Mutating a minibinder against a DUF1310 family protein

The starting design was a 70-residue minibinder that sat against a DUF1310 family protein from Carnobacteriaceae, pairing two of its strands with strands of the target. Every structure and outcome described here is a computational prediction, and none comes from an assay.

Target sequence, possibly one domain of the protein: MKKIIKYATALSTIVLAGTAYQYKKQLDKQHLCDTILSNAKTDSRLQGHVVGSFINMTKEYSDVFDMNVFVGGVTTTQYTYDFVADAQTGALLALHQQIRL

Starting binder sequence: DEIIELAVKLILKGREYIFEISFPFPSKSREELLRALRERFEEMFKAIGASEEELEEALERVADFVLRQQ

Co-folded model of the target and the binder:
């Protein structure tokens, strides 16, 4: 039976914003990005078992979708994928398989 | 078999990232832990444009964190 040990940490300078409003806005963004990552990792288009993933929590503007997005990636035992998600709703807009293991 | 599931929030070049990785790690060796972490993080760090120095610093700090939890 496999023993699973879970760890979570923040590594880097955390700038603590000075107001509760700014703190709550930061927490809401983190919750949205966590949700996007969870949805990307469980997307039915993935092949293989997920071994890694990431999301850039800094929004960027997408000319293709004409909106702000979050971008990231998922790595499985078989492939590497890139994804793009709507920064307002968290909906996955794209999930692209790359030729890599 | 021992499986580590790790979530890390990093700030790199002013950008915030969440990384999540899963890997088998039956050993308590720091050297083996660093190797396992590199195998998972290296390609993702390249994808975001991180330097080798940024990767190595992150690996050391993540390894320190994991070992403190034991």
């Amino acid at each position: 039976m496999k023993k699973i040990i879970k760890y979570a940490t923040a590594l880097s300078t955390i700038v603590l914003a000075g107001t509760a409003y700014q703190y709550k806005k930061q927490l809401d963004k983190q919750h949205l990005c966590d949700t996007i990552l969870s949805n990307a990792k469980t997307d039915s288009r993935l092949q293989g078992h997920v071994v890694g993933s990431f999301i850039n929590m800094t929004k960027e503007y997408s000319d293709v979708f004409d909106m702000n997005v979050f971008v990231g990636g998922v790595t499985t035992t078989q492939y590497t994928y890139d994804f793009v998600a709507d920064a307002q709703t968290g909906a996955l807009l794209a999930l692209h398989q790359q030729i890599r293991l | 078999d021992e499986i580590i599931e790790l979530a890390v929030k990093l700030i790199l070049k002013g950008r915030e990232y969440i990384f999540e990785i899963s890997f088998p790690f039956p050993s308590k060796s720091r050297e083996e832990l660093l190797r396992a972490l590199r195998e998972r993080f290296e390609e993702m760090f390249k994808a975001i444009g991180a330097s080798e120095e940024e990767l190595e610093e992150a690996l050391e700090r993540v390894a320190d964190f994991v070992l403190r939890q034991q």

The binder's first strand ran alongside target residues K3 to L11, with backbone hydrogen bonds from I3, E5, A7 and K9. Its second strand followed target V51 to M57, bonding through E16, I18, E20 and S22. Helices added side-chain packing: M44 and I48 in the first lay against target F54, while R61, V62, F65, V66 and Q69 in the second covered the stretch from target Y7 to L11. Each mutant was made from, and compared with, the current lead, initially this design.

Under E2N, I11V, S22T and V66I, predicted binding to the target was better. All four positions kept their partners: N2 lay against target I5, V11 against S12 and I66 against Y7, while T22 retained the backbone bond to V51. Binder E43 lost its salt bridge with target R100. Threonine suits a strand and isoleucine offers more nonpolar surface than valine, but no single mutation could be credited. This mutant became the current lead.

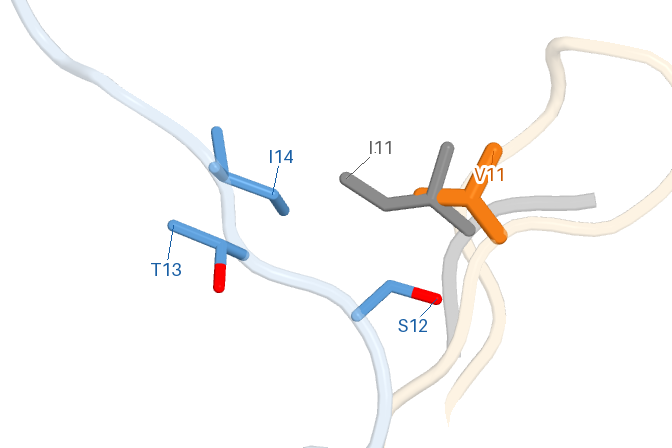
Binder mutation I11V beside target S12, T13 and I14, with the old side chain gray, the new one orange and target residues blue. Each close-up shows one of several predicted models, with close polar atoms joined by dashes; some don't hold up in repeat predictions, and the text doesn't count them.

The mutant with R40Q, M44I and R61Y showed greatly diminished binding in the model, which could not place it reliably. In the lead, R40 had rested on target V51, M44 had spanned G52 to F54, and R61 had both touched L11 and hydrogen-bonded to its backbone. Shorter or stiffer replacements may have been unable to reach the same surfaces.

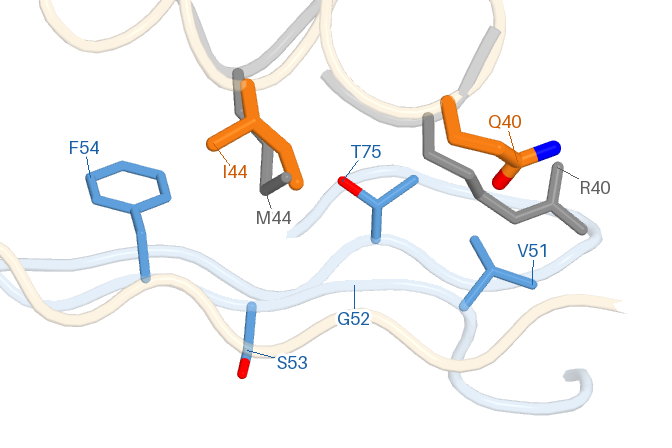
Binder mutations M44I and R40Q near target V51 to F54 and T75.

D1S was classified as affinity-enhancing by prediction. Both the aspartate and the serine, at the binder's amino terminus, only grazed target K2 and K3. The contacts did not explain the gain, which came despite removing a negative charge near lysines. S1 was carried forward into the current lead.

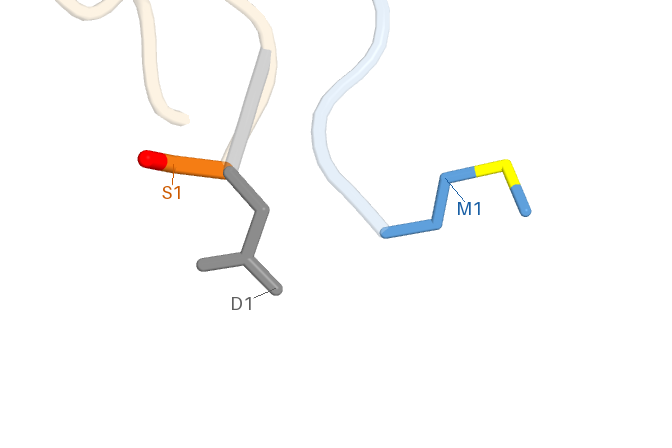
Binder mutation D1S beside target M1.

When E16W, Y17H and E20V were applied to the second strand, binding was expected to weaken sharply, and no dependable pose emerged. E16 had hydrogen-bonded to target Q26 and lain against I14 and M57, Y17 had touched N56, and E20 had formed a salt bridge with K41. Tryptophan and valine could not reproduce the glutamates' charged interactions, which plausibly contributed.

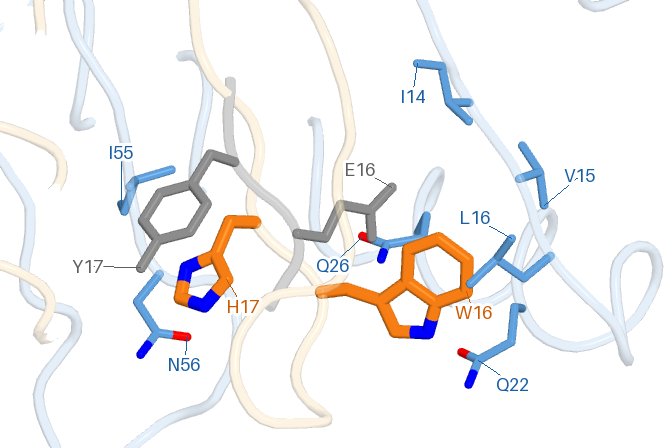
Binder mutations E16W and Y17H among target residues including I14, Q26, I55 and N56.

R40H, M44S, R61K and V62A on the binder's helices sent predicted binding far below the current lead, leaving the binding mode uncertain. Serine would supply little of the packing M44 had given target G52 to F54. The other mutations shortened side chains facing target V51 and L11, although V62 had made only slight contact. The helices probably covered both target strands less well as a result.

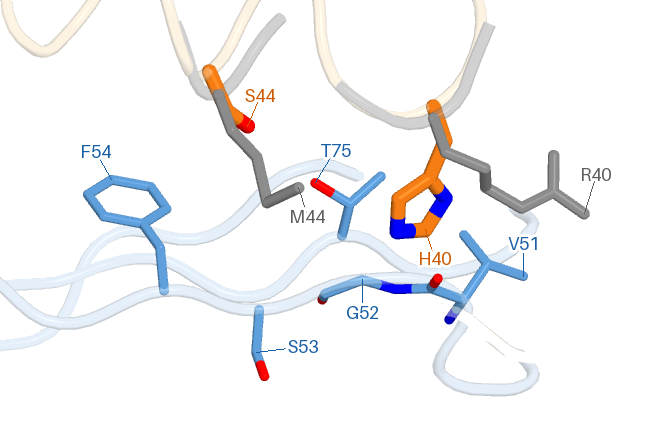
Binder mutations M44S and R40H near target V51 to F54 and T75, with the mutant laid onto the earlier design's pose.

Under S1K, I3T, E5S and L6H, modelled binding was much worse, with no trustworthy placement on the target. Binder I3 had lain against target K2 and I4, E5 against I4 and K6, and L6 against Y7. Together the mutations removed nonpolar surface and made the start of the binder more positive, a likely mismatch for a target segment that mixes isoleucines with lysines.

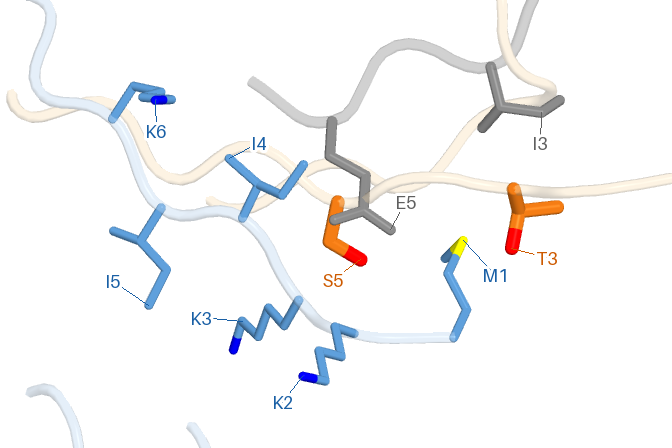
Binder mutations E5S and I3T alongside target M1 to K6.

Mutant F45Y had strongly diminished predicted binding. Neither phenylalanine nor tyrosine at this first-helix position made a lasting contact with the target, so the contacts offered no explanation. The added hydroxyl may have disturbed the binder's own packing in this particular sequence.

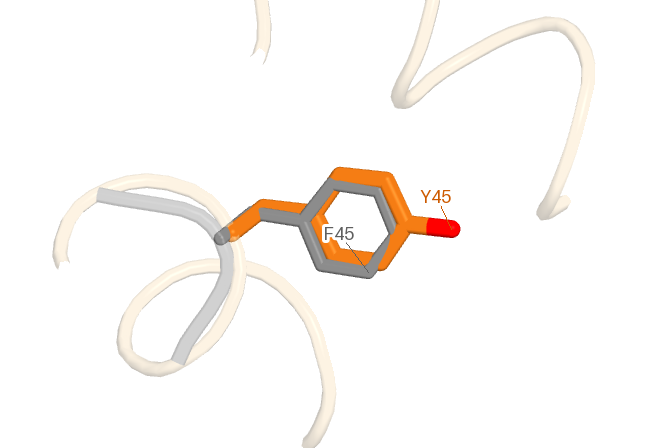
Binder mutation F45Y, with no target residue close enough to be drawn.

The combination V8G, Y17E and E20Q was classified as strongly affinity-reducing in the prediction, and its pose was unresolved. V8 had contacted target T9 and L11, whereas glycine has no side chain and tends to destabilize strands. Y17E removed the ring beside target N56, and E20Q removed the charge paired with K41. Any of these could have mattered.

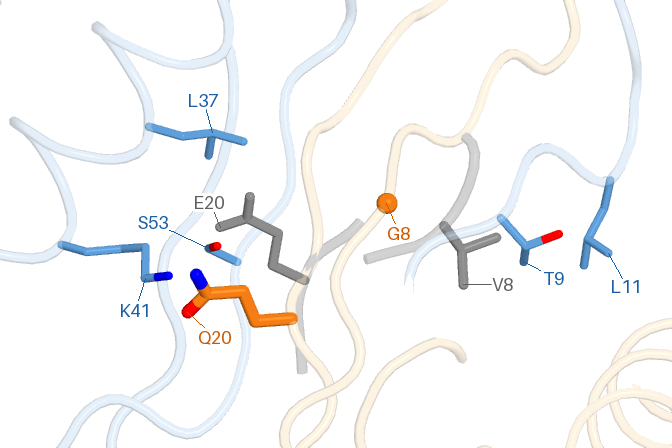
Binder mutations E20Q and V8G with target T9, L11, L37, K41 and S53, the mutant being laid onto the earlier design's pose.

When E5K was applied alone, binding was predicted to weaken greatly. The glutamate had lain against target I4 and K6 and made backbone bonds to I5 and Y7, but the lysine kept only the bond to I5. Its neighbours loosened too: binder N2 and I3 lost interactions with target I5, and binder I4 left target Y7. A positive charge beside the target's lysine-rich amino terminus probably pushed the paired strands apart.

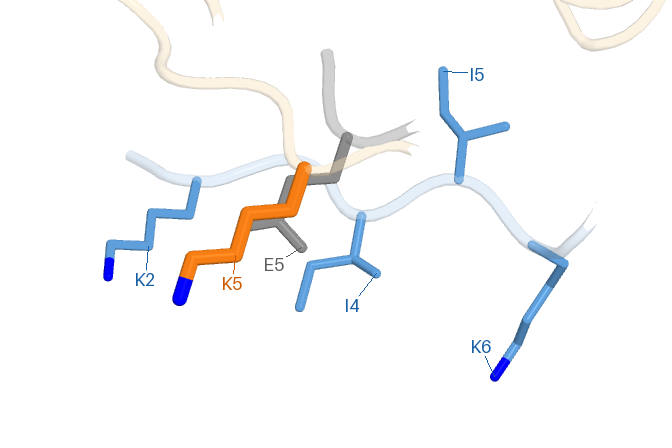
Binder mutation E5K beside target K2, I4, I5 and K6.

A7T, L10Q and E57D on the binder moved computed binding up relative to the current lead. T7 preserved the backbone bonds to target Y7 and T9 and the contact with A8, Q10 still lay against L11, and position 57 remained away from the target. Binder V11 gained contact with target T13 and Y17 with F54, while M44 lost G52 and A47 lost F54. Threonine favors strands more than alanine does, which may have helped, though it was not tested separately. All three mutations entered the current lead.

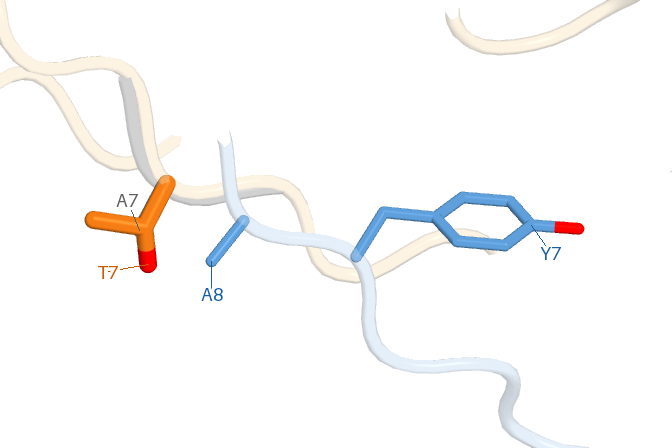
Binder mutation A7T beside target Y7 and A8.

Under I3F, I18Y, F19L and I48Y, predicted binding was far worse, and the complex could not be modelled with confidence. I18 had fitted against a nonpolar patch of target L37, I55 and M57, F19 and I48 had shared target F54, and I3 had touched K2 and I4. Introducing three rings while removing another probably spoiled the fit of these surfaces.

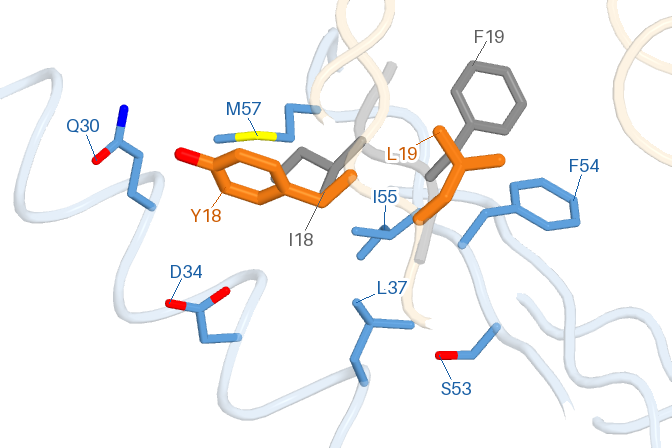
Binder mutations I18Y and F19L among target residues including L37, F54, I55 and M57.

Mutant E20R showed heavily diminished binding in the model. The glutamate had sat between opposite target charges, bridging to K41 while lying close to D34. Arginine bridged to D34 instead and kept the L37 contact and S53 backbone bond. Binder E5 now paired with target K41, and M44 regained G52, but N2 lost target I5 and I3 lost both K2 and its backbone bond to K3. The new salt bridges apparently did not make up for the loosened first strand.

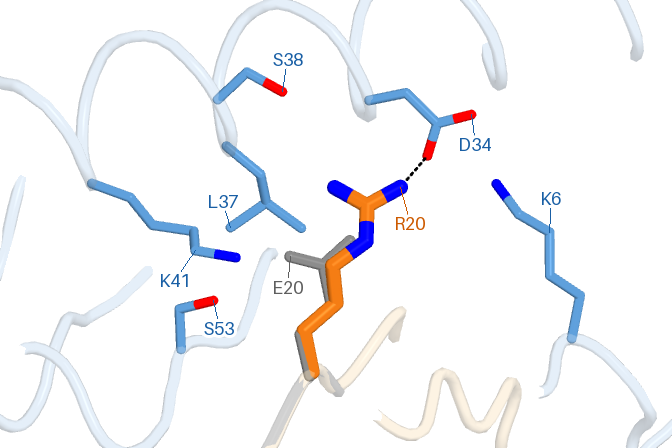
Binder mutation E20R among target residues including D34, L37, K41 and S53.

The set I3M, F19L, I48V and R61K was predicted to be strongly affinity-reducing, and gave no reliable pose. Although each mutation was chemically conservative, together they altered the packing against target K2 and I4, trimmed two side chains on F54, and replaced the arginine that bonded to the L11 backbone. Small losses may have accumulated, but they could not be assigned to individual mutations.

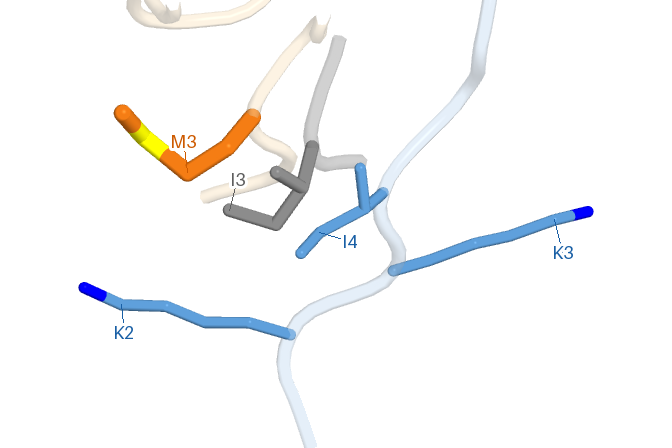
Binder mutation I3M beside target K2, K3 and I4.

When R15S, R61E and V62P were applied, binding was expected to weaken. S15 only brushed target N56 and T58, where the arginine had packed. E61 lost the hydrogen bond to target L11, and P62 made no steady contact. Binder V8 and Q10 also left L11 and T7 left A8, although Y17 gained a hydrogen bond to N56 and M44 reached G52. Proline tends to disrupt helices and may have helped uncover target L11.

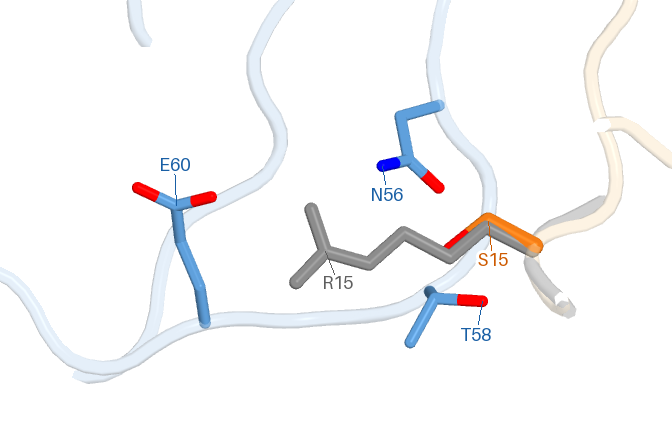
Binder mutation R15S near target N56, T58 and E60.

Q69N on the binder left predicted binding about level with the current lead. Asparagine touched target Y7 as glutamine had, suggesting that the end of the second helix could tolerate a shorter amide. The mutation was not carried forward.

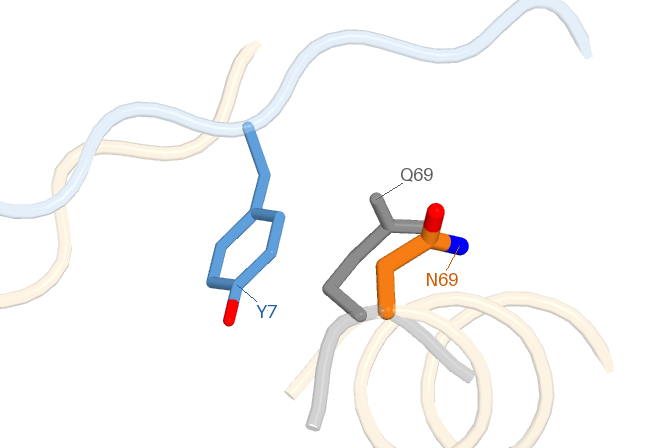
Binder mutation Q69N beside target Y7.

Under E43K, modelled binding was essentially unaffected. The glutamate had only skimmed target T75, T80 and R100, and the lysine made no persistent contact. Reversing a charge at this edge of the interface seemed to matter little, and the current lead kept E43.

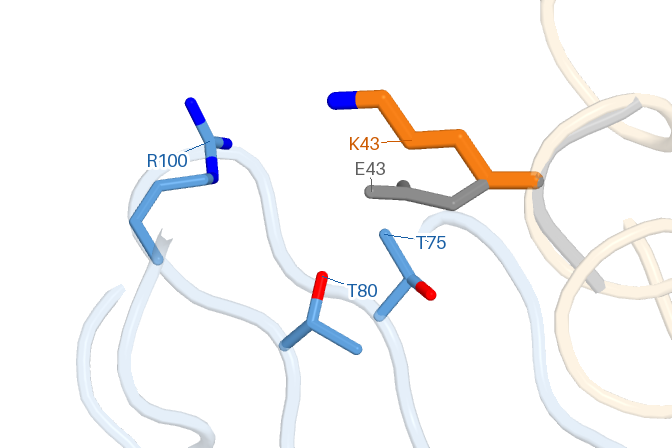
Binder mutation E43K near target T75, T80 and R100.

The mutant with E5I, V8A and I18L had severely diminished predicted binding and no well-defined position on the target. It lacked the negative charge beside target K6, offered less side chain to L11, and presented a different shape to L37, I55 and M57. Both strands were changed at once, so the cause could not be narrowed further.

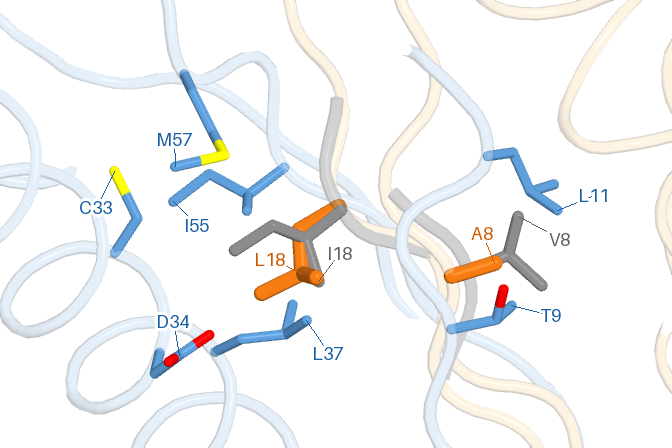
Binder mutations I18L and V8A with target residues including L11, L37, I55 and M57.

I66Q was classified as strongly affinity-reducing by prediction. Glutamine still touched target Y7, but binder T7 lost its backbone bond to that residue and its contact with A8, and E5 lost contact with target I4. A nonpolar side chain on the second helix, whether isoleucine or the original valine, probably steadied the tyrosine and the strand pairing around it in a way that a polar one could not.

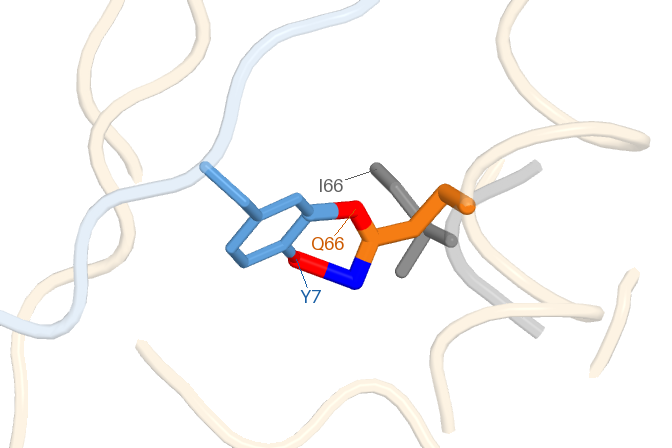
Binder mutation I66Q beside target Y7.

When F41L, F45Y and I48V were applied to the first helix, binding was predicted to strengthen. L41, like F41, made no steady target contact, Y45 lightly touched target L11, and V48 stayed against F54. Binder R15 gained a salt bridge with target E60 and M44 regained G52, while Y17 lost F54. F45Y alone had been strongly unfavorable in an earlier lead, so its effect seemed to depend on context. The smaller L41 and V48 may have made room for it, although the intervening A7T, L10Q and E57D could also have mattered. This mutant became the current lead.

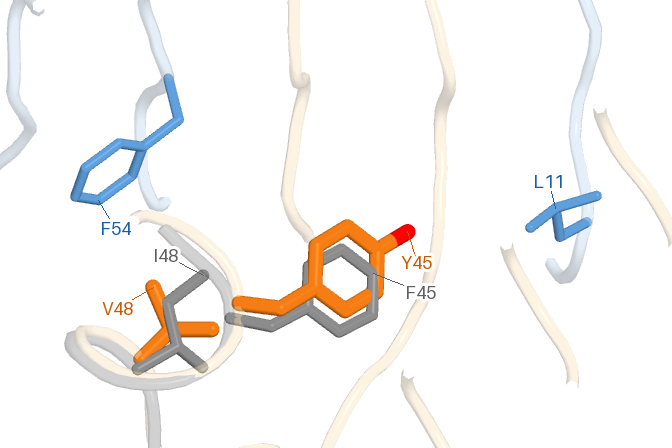
Binder mutations I48V and F45Y near target L11 and F54.

That lead was the best design overall, with a confidently modelled interface and predicted binding far better than the starting design's. It carried D1S, E2N, A7T, L10Q, I11V, S22T, F41L, F45Y, I48V, E57D and V66I.

Final binder sequence: SNIIELTVKQVLKGREYIFEITFPFPSKSREELLRALRERLEEMYKAVGASEEELEDALERVADFILRQQ

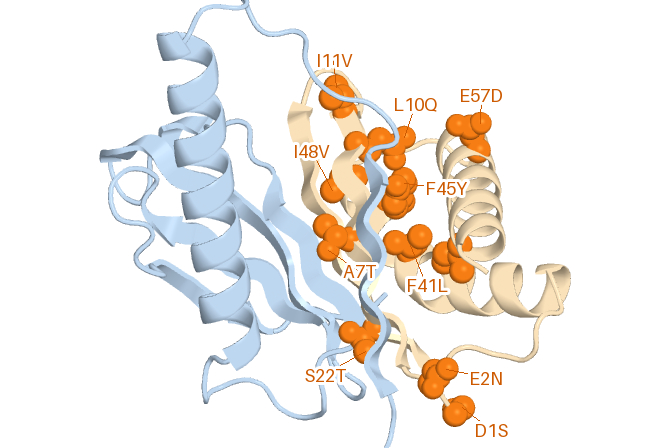
The final complex, with the target pale blue, the binder pale orange and side chains that differ from the start as orange spheres.

For this target, the predictions favored a binder that paired its backbone with both K3 to L11 and V51 to M57, then covered those strands with nonpolar side chains. Target Y7 was best served by a hydrophobic residue at binder position 66, alongside I4, L6 and F65. Binder I18 occupied the target's L37, I55 and M57 patch, F19, M44 and V48 covered F54, and V8, R61 and V62 covered L11. Support for these latter residues came from combined mutations, so their individual importance remained uncertain.

The predictions also favored glutamates at binder positions 5 and 20, facing target K6 and K41. Further polar contacts in the final model joined binder E16 to target Q26 and K29, K9 to Q30, R15 to E60, and R61 to the L11 backbone. Positions 43 and 69 tolerated the changes tried. The changes to avoid were a positive charge at position 5 or 20, a polar glutamine at 66, tyrosine at 45 without accompanying changes, and combinations that stripped or reshaped the packing over the two target strands.